# A minibinder for a cyclic-phosphate processing receiver domain

The target is a cyclic-phosphate processing receiver domain-containing protein from Lactobacillaceae.

Target sequence: MKLFLDDLRNVPEGWELVNTVPELEEVFLKHKDQVTHISLDNSLGWNTPQGKTFVDDFIEHQWDVENIWLHSSDFMAVDYMKEQLDIARRGGVISENIKVQIKNYPEDYK

Starting binder, the first template: MRLTAEGASGVVAKSENLIFMAVKSEGTVYAYLYDKREGTLERLAREENQPNATEADLRAKYREELGELSPEDRAEVRSAPVVYQPNGIHV

Co-folded model of the target and the binder:
């Protein structure tokens, strides 16, 4: 199961769309043994947590997934998310085996 | 592909393969190099406590970090016009 966090309605083939951080967390926790990929946008619209909030929660709760992809055009948010995940992996807070990748192009999802 | 930072101002050069920039956001000055071929973003510098940094300070930081690039990357970045974006970064 591959989860795609974005406030848009277009989702890559083979991915499941979630529009908000609370929705992503609910679906992830309900299906966590089946989820292999989480791909994050940061800007999710007005009056809702940004995608970087999911990264903060993921680390705080010491969750686990094989792949975290960062697909936001907001490069400063991507820098934040990647740095926090890298620190947490090196510190043993979350699994070092989690693959964190920046995926800014549609061809990345083929 | 577009890179954005809505709350920032910066000095940016966009060449064929590279985007190089010195950026101010929330009182911190950064330098970044983005490689379009690899899709990689590298933070070259982070200087906290710069609330009063001006366009001139960003241009000075830009020149400093440009000098630290490899000769090949520096030559490519220098081939592109340098543009100041005062009201958000959009490249």
């Amino acid at each position: 199961m591959k989860l795609f966090l974005d406030d848009l309605r277009n989702v890559p083939e083979g991915w499941e769309l979630v529009n908000t951080v609370p929705e992503l967390e609910e679906v992830f926790l309900k299906h966590k043994d089946q989820v292999t990929h989480i791909s994050l946008d940061n800007s999710l619209g007005w009056n809702t947590p940004q995608g970087k909030t999911f990264v903060d929660d993921f680390i705080e709760h010491q969750w686990d997934v094989e792949n975290i992809w960062l697909h936001s055009s907001d490069f400063m948010a991507v820098d934040y998310m990647k740095e926090q995940l890298d620190i947490a992996r090196r510190g043993g807070v979350i699994s070092e085996n989690i693959k964190v990748q920046i995926k800014n192009y549609p061809e990345d999802y083929k | 592909m577009r890179l954005t930072a809505e709350g920032a101002s910066g000095v940016v050069a966009k060449s064929e393969n590279l985007i190089f920039m010195a950026v101010k956001s929330e009182g911190t000055v950064y330098a970044y190099l983005y490689d379009k071929r690899e899709g990689t973003l590298e933070r070259l510098a982070r200087e906290e406590n710069q609330p009063n940094a001006t366009e001139a300070d960003l241009r000075a930081k830009y020149r400093e970090e440009l000098g630290e690039l490899s000769p090949e990357d520096r030559a490519e970045v220098r081939s592109a016009p340098v543009v100041y974006q005062p009201n958000g970064i959009h490249v």

All structures and binding effects described here are computed predictions rather than measurements.

## 1. R43E + I89F

This design is expected to be a much weaker binder than the template. The binder's R43, on strand 5, forms salt bridges with the target's helical D79 and E83, while I89 on strand 7 rests against target F75. Glutamate would face two like charges, a plausible source of repulsion, though the bulkier F89 may also interfere. The variant cannot be placed reliably on the target.

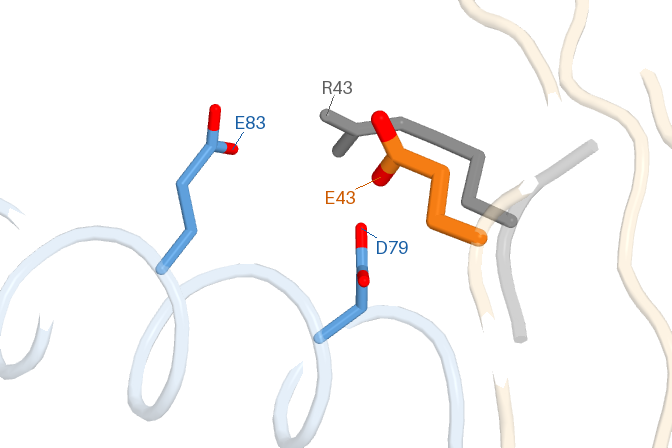
R43E beside target D79 and E83, with the old side chain gray, the new one orange and target residues blue. Here and below, any dashes link polar atoms that lie close in one sampled model; only those that persist from model to model count as bonds in the text.

## 2. S25Y + V77L

Predicted affinity is essentially unchanged, and the template stays. Tyrosine at position 25 of strand 3 meets target M76 just as serine does, so the ring finds no new partner. Position 77, on binder helix 2, makes no lasting target contact with either side chain.

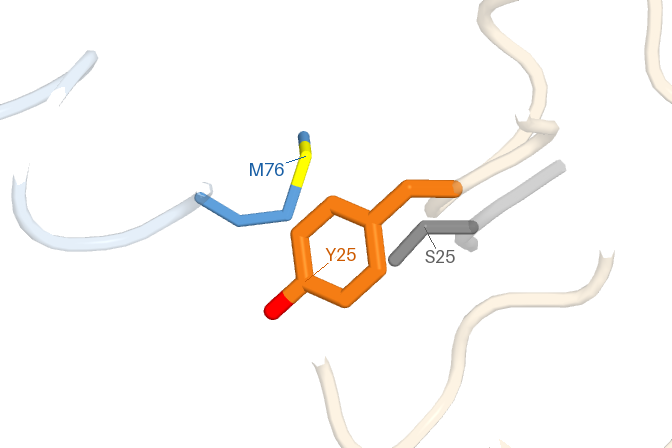
S25Y beside target M76.

## 3. A5I + Y32F

Together these replacements are expected to reduce affinity. A5 on strand 1 lies against target F75 and M76, while Y32 on strand 4 touches target F75 and D79 and hydrogen-bonds to the latter. Isoleucine may crowd the first site, and phenylalanine lacks the hydroxyl for that bond. With no dependable model of the complex, both explanations remain open.

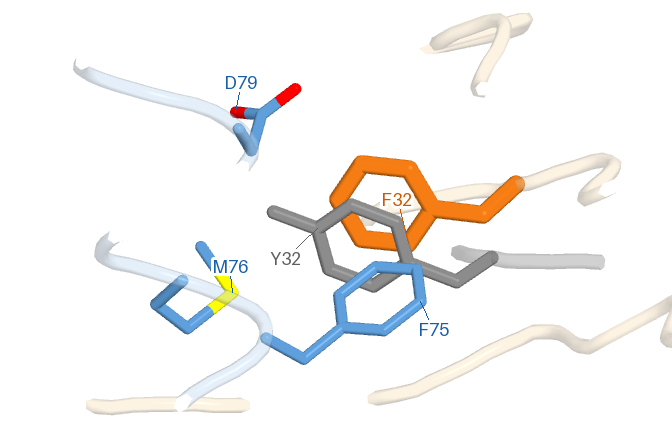
Y32F among target F75, M76 and D79.

## 4. L41Y + R43N

Predicted affinity is far lower, and the binding arrangement is uncertain. In the template, L41 on strand 5 offers an aliphatic surface to target F75. Tyrosine may fit that space poorly, while the short, neutral asparagine cannot reproduce the salt bridges of R43.

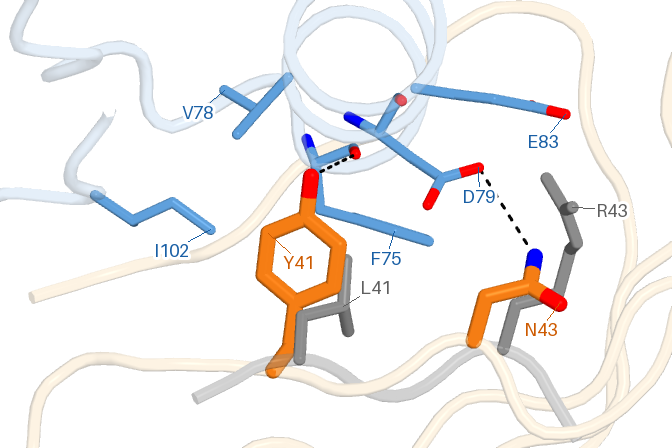
L41Y + R43N near target F75, D79 and E83.

## 5. Y30Q + L41D

This pair is expected to hurt binding greatly. Y30 on strand 4 covers target M76, and L41 covers target F75. The variant yields no trustworthy complex, but polar side chains probably suit this hydrophobic patch badly, and aspartate would also bring a negative charge near target D79.

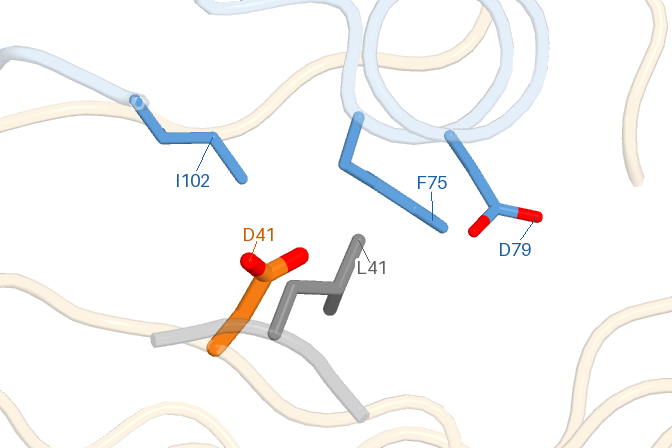
L41D near target F75, D79 and I102.

## 6. R78E

The replacement is expected to make little difference and is not carried forward. Neither arginine nor glutamate at this helix 2 position holds a target contact. Elsewhere, a backbone hydrogen bond between binder K36 and target Y105 disappears, apparently at little cost.

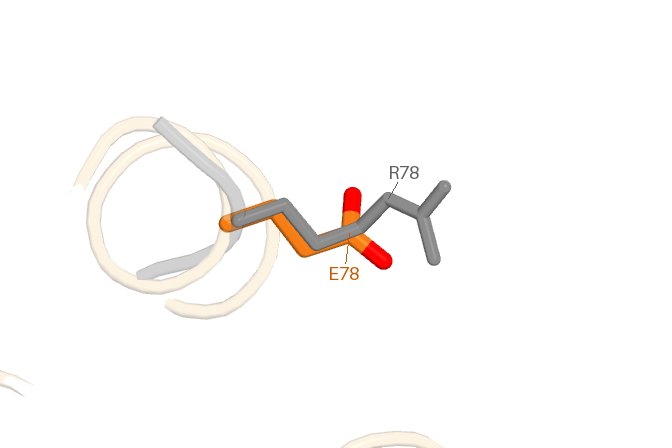
R78E, with no target residue close enough to draw.

## 7. R43F

On its own, R43F is expected to reduce affinity sharply. Phenylalanine retains bulk but has neither charge nor hydrogen-bond donors for target D79 and E83, and no reliable bound arrangement emerges. This design isolates position 43 and suggests that its salt bridges anchor the interface.

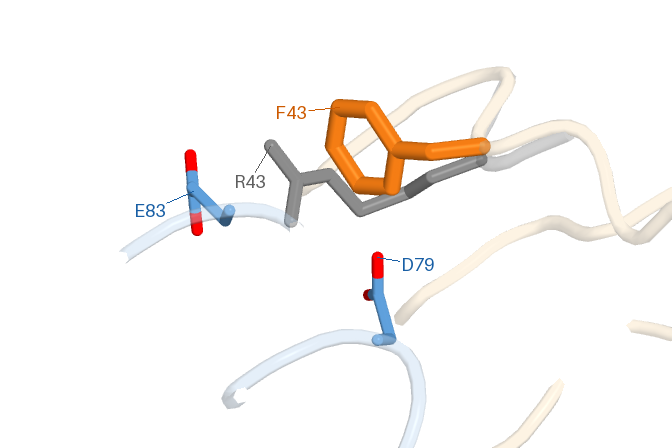
R43F laid onto the template's pose, beside target D79 and E83.

## 8. Y32H + R43Y

A much weaker binder is expected. Both template residues engage target D79, one through a hydroxyl and the other through a charged guanidinium group. Histidine has a shorter reach than Y32 and tyrosine lacks the charge of R43, so both interactions may fail, although the new contacts cannot be assigned.

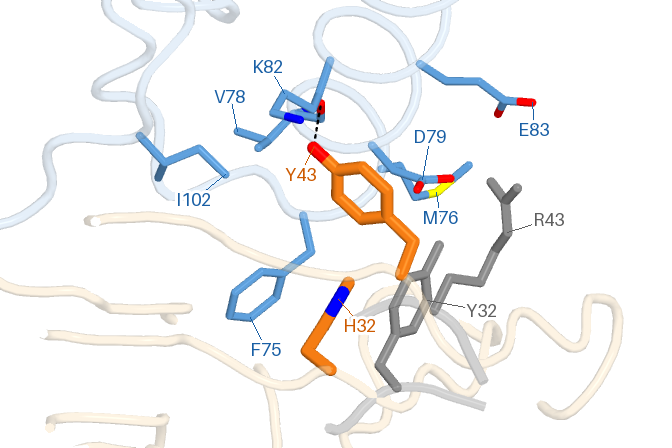
Y32H + R43Y near target F75, D79, K82 and E83.

## 9. A5V

Predicted affinity falls steeply. Alanine's single methyl group fits against target F75 and M76, whereas valine leaves the binder without a well-defined placement. A branched side chain probably has no room here, which would also fit the loss with isoleucine in design 3. Extra hydrophobic surface is useful only where there is space for it.

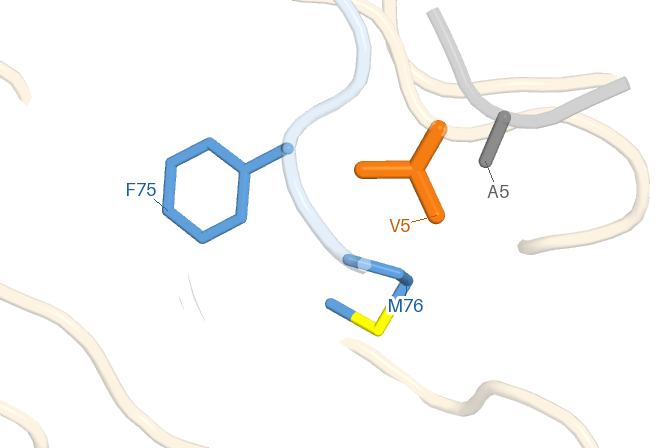
A5V against target F75 and M76.

## 10. K14E

This design is expected to be a stronger binder and becomes the template. Position 14, on strand 2, has no persistent target contact as lysine or glutamate. Binder V23 on strand 3 now touches target M76, but the contacts do not explain how the charge reversal produces the gain.

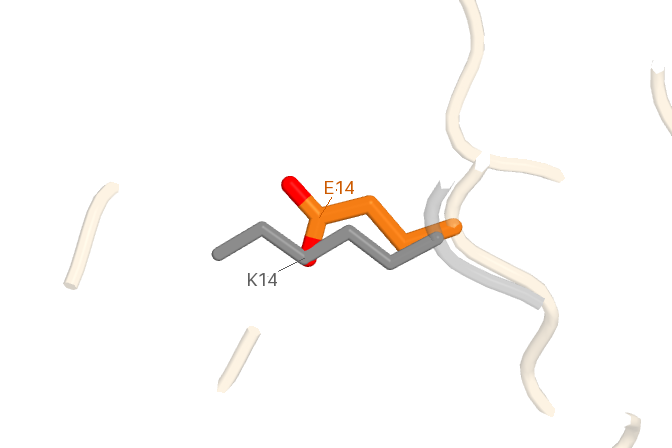
K14E, with no target residue within drawing range.

## 11. M21W + L41I

Against the new template, predicted affinity is much lower. M21 on strand 3 and L41 both lie against target F75. A large indole and a side chain branched next to the backbone could each distort the fit around that ring, but the modelled complex is too uncertain to tell them apart.

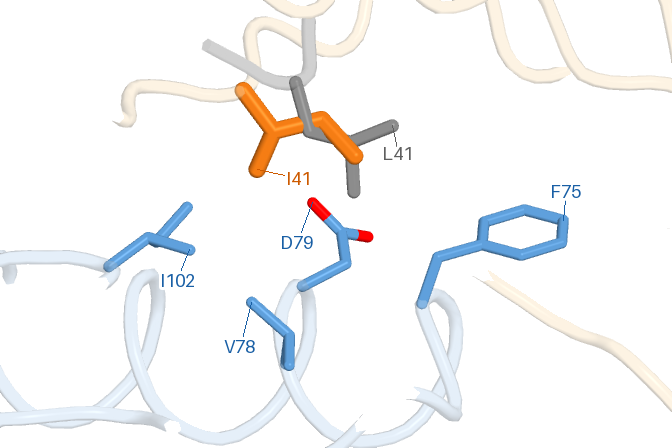
L41I near target F75, V78, D79 and I102.

## 12. T4E + R43N

These replacements are expected to hurt. T4 on strand 1 forms backbone-to-backbone hydrogen bonds with target S73 and F75. Glutamate preserves these and another bond to S73, but loses threonine's additional bond to the S73 backbone.

N43 offers a hydrogen bond to target D79 in place of salt bridges to both D79 and E83, and binder V23 loses contact with target M76. The missing charge is a likely cause, though T4E may contribute.

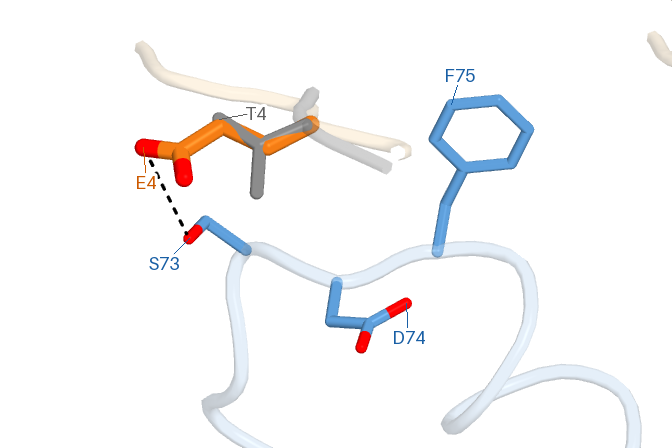
T4E alongside target S73, D74 and F75.

## 13. L41I + R43Q

The design is expected to be a weaker binder. Isoleucine still touches target F75, but glutamine only hydrogen-bonds to target D79 and does not engage E83. The bond from binder Y32 to D79 is also lost, as is the contact of binder V23 with target M76. A neutral amide again seems a poor substitute for arginine, although the effect of L41I is not isolated.

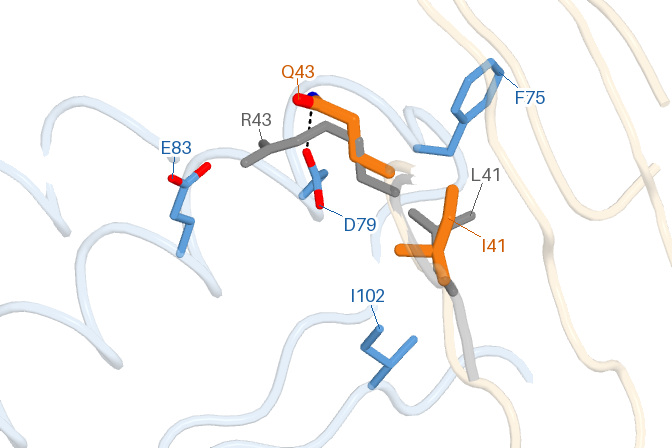
L41I + R43Q near target F75, D79, E83 and I102.

## 14. G39N + E65I

This pair is expected to enhance affinity greatly, and both replacements join K14E in the template. G39 on strand 5 only grazes target I102, whereas asparagine rests against it and hydrogen-bonds to target D108. Position 65, on helix 1, has no sustained target contact before or after.

Other contacts appear as well: binder M1 with target N104, V23 with target F75, and L41 with target D79. The new reach of N39 is the most direct explanation, but no design separates it from E65I.

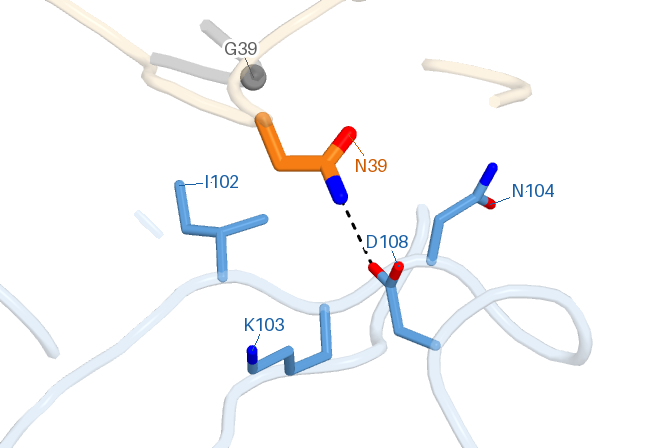
G39N beside target I102, K103, N104 and D108.

## 15. Y32N

Predicted affinity is far lower than the new template's. Tyrosine lies against target F75 and D79 and hydrogen-bonds to D79, while asparagine scarcely reaches either. Polarity alone appears insufficient, since the ring supplies both a contact surface and the length to deliver the hydroxyl.

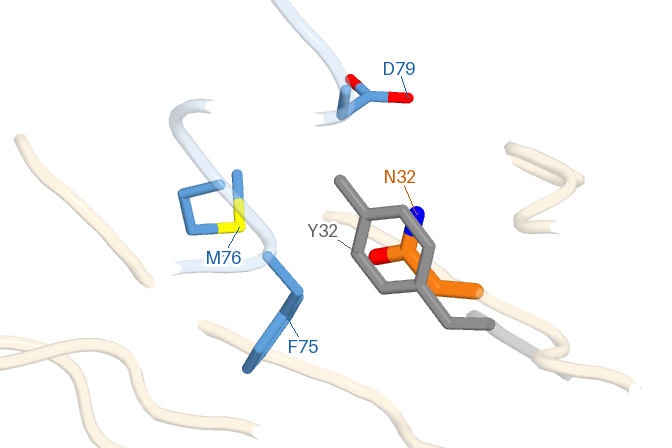
Y32N near target F75, M76 and D79.

## 16. L3Y

L3Y is expected to reduce affinity. Leucine on strand 1 contacts target F75, and tyrosine trades this for a hydrogen bond to target N104. The neighbouring binder residue T4 also loses hydrogen bonding to target S73, though its backbone pairing remains. The new bond apparently does not repay these losses.

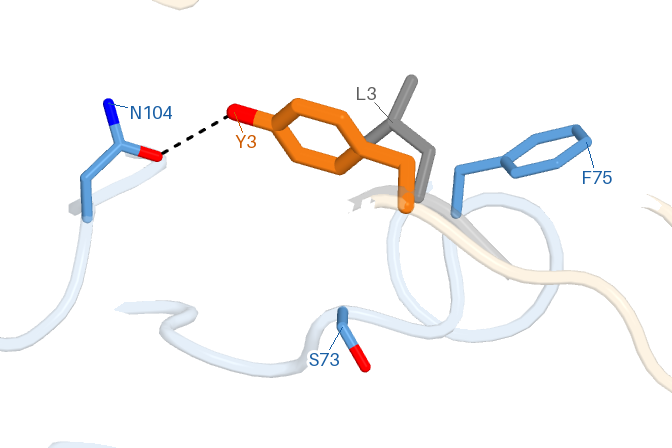
L3Y among target S73, F75 and N104.

## 17. M21F

The replacement is expected to hurt, so the template stands. Phenylalanine touches target F75 as methionine does, but binder V23 loses its contact with that ring while Y32 gains one with target M76. Flexible methionine may share this space better than a rigid aromatic group, a reading consistent with the tryptophan in design 11.

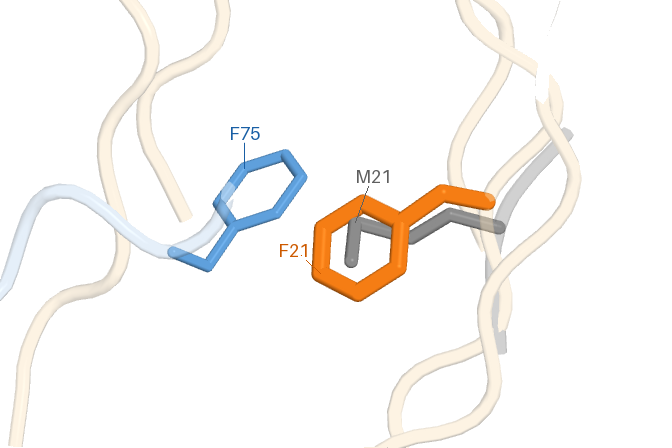
M21F against target F75.

## What the target wants from a binder

The best design overall is design 14, which carries K14E + G39N + E65I and is expected to be a much stronger binder than the start. Its interface is modelled with confidence.

Final sequence: MRLTAEGASGVVAESENLIFMAVKSEGTVYAYLYDKRENTLERLAREENQPNATEADLRAKYREILGELSPEDRAEVRSAPVVYQPNGIHV

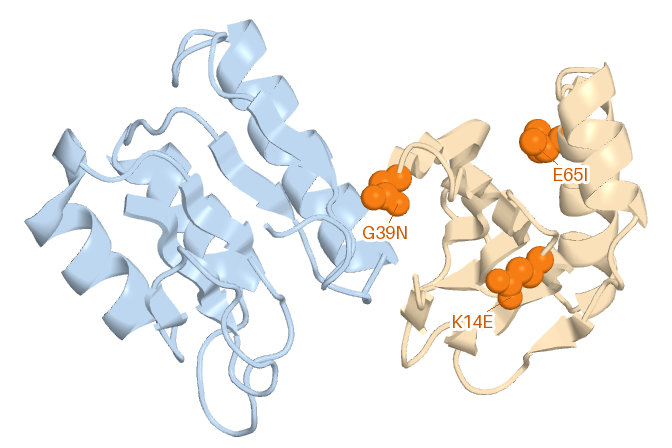
The final complex, with the target pale blue, the binder pale orange and the side chains that differ from the start as orange spheres.

The predictions favor a closely fitted, largely hydrophobic surface around target F75 and M76. Binder L3, A5, M21, V23, Y32, L41 and I89 surround F75, while A5, V23, S25 and Y30 meet M76. Single replacements support small alanine at 5, leucine at 3, flexible methionine at 21 and tyrosine at 32. The evidence for Y30, L41 and I89 comes only from paired replacements.

Around this patch, the predictions favor polar groups with the appropriate reach and charge: arginine at 43 for target D79 and E83, the Y32 hydroxyl for D79, and threonine at 4 bonded to the target's S73–F75 segment. Asparagine at 39, tested only with E65I, extends the interface to target I102 and D108. Glutamate at 14 is favored without an evident direct contact.

They disfavor removing or reversing the charge at 43, branching at 5, aromatic rings at 3 or 21, shortening the side chain at 32, and making positions 30 and 41 more polar together.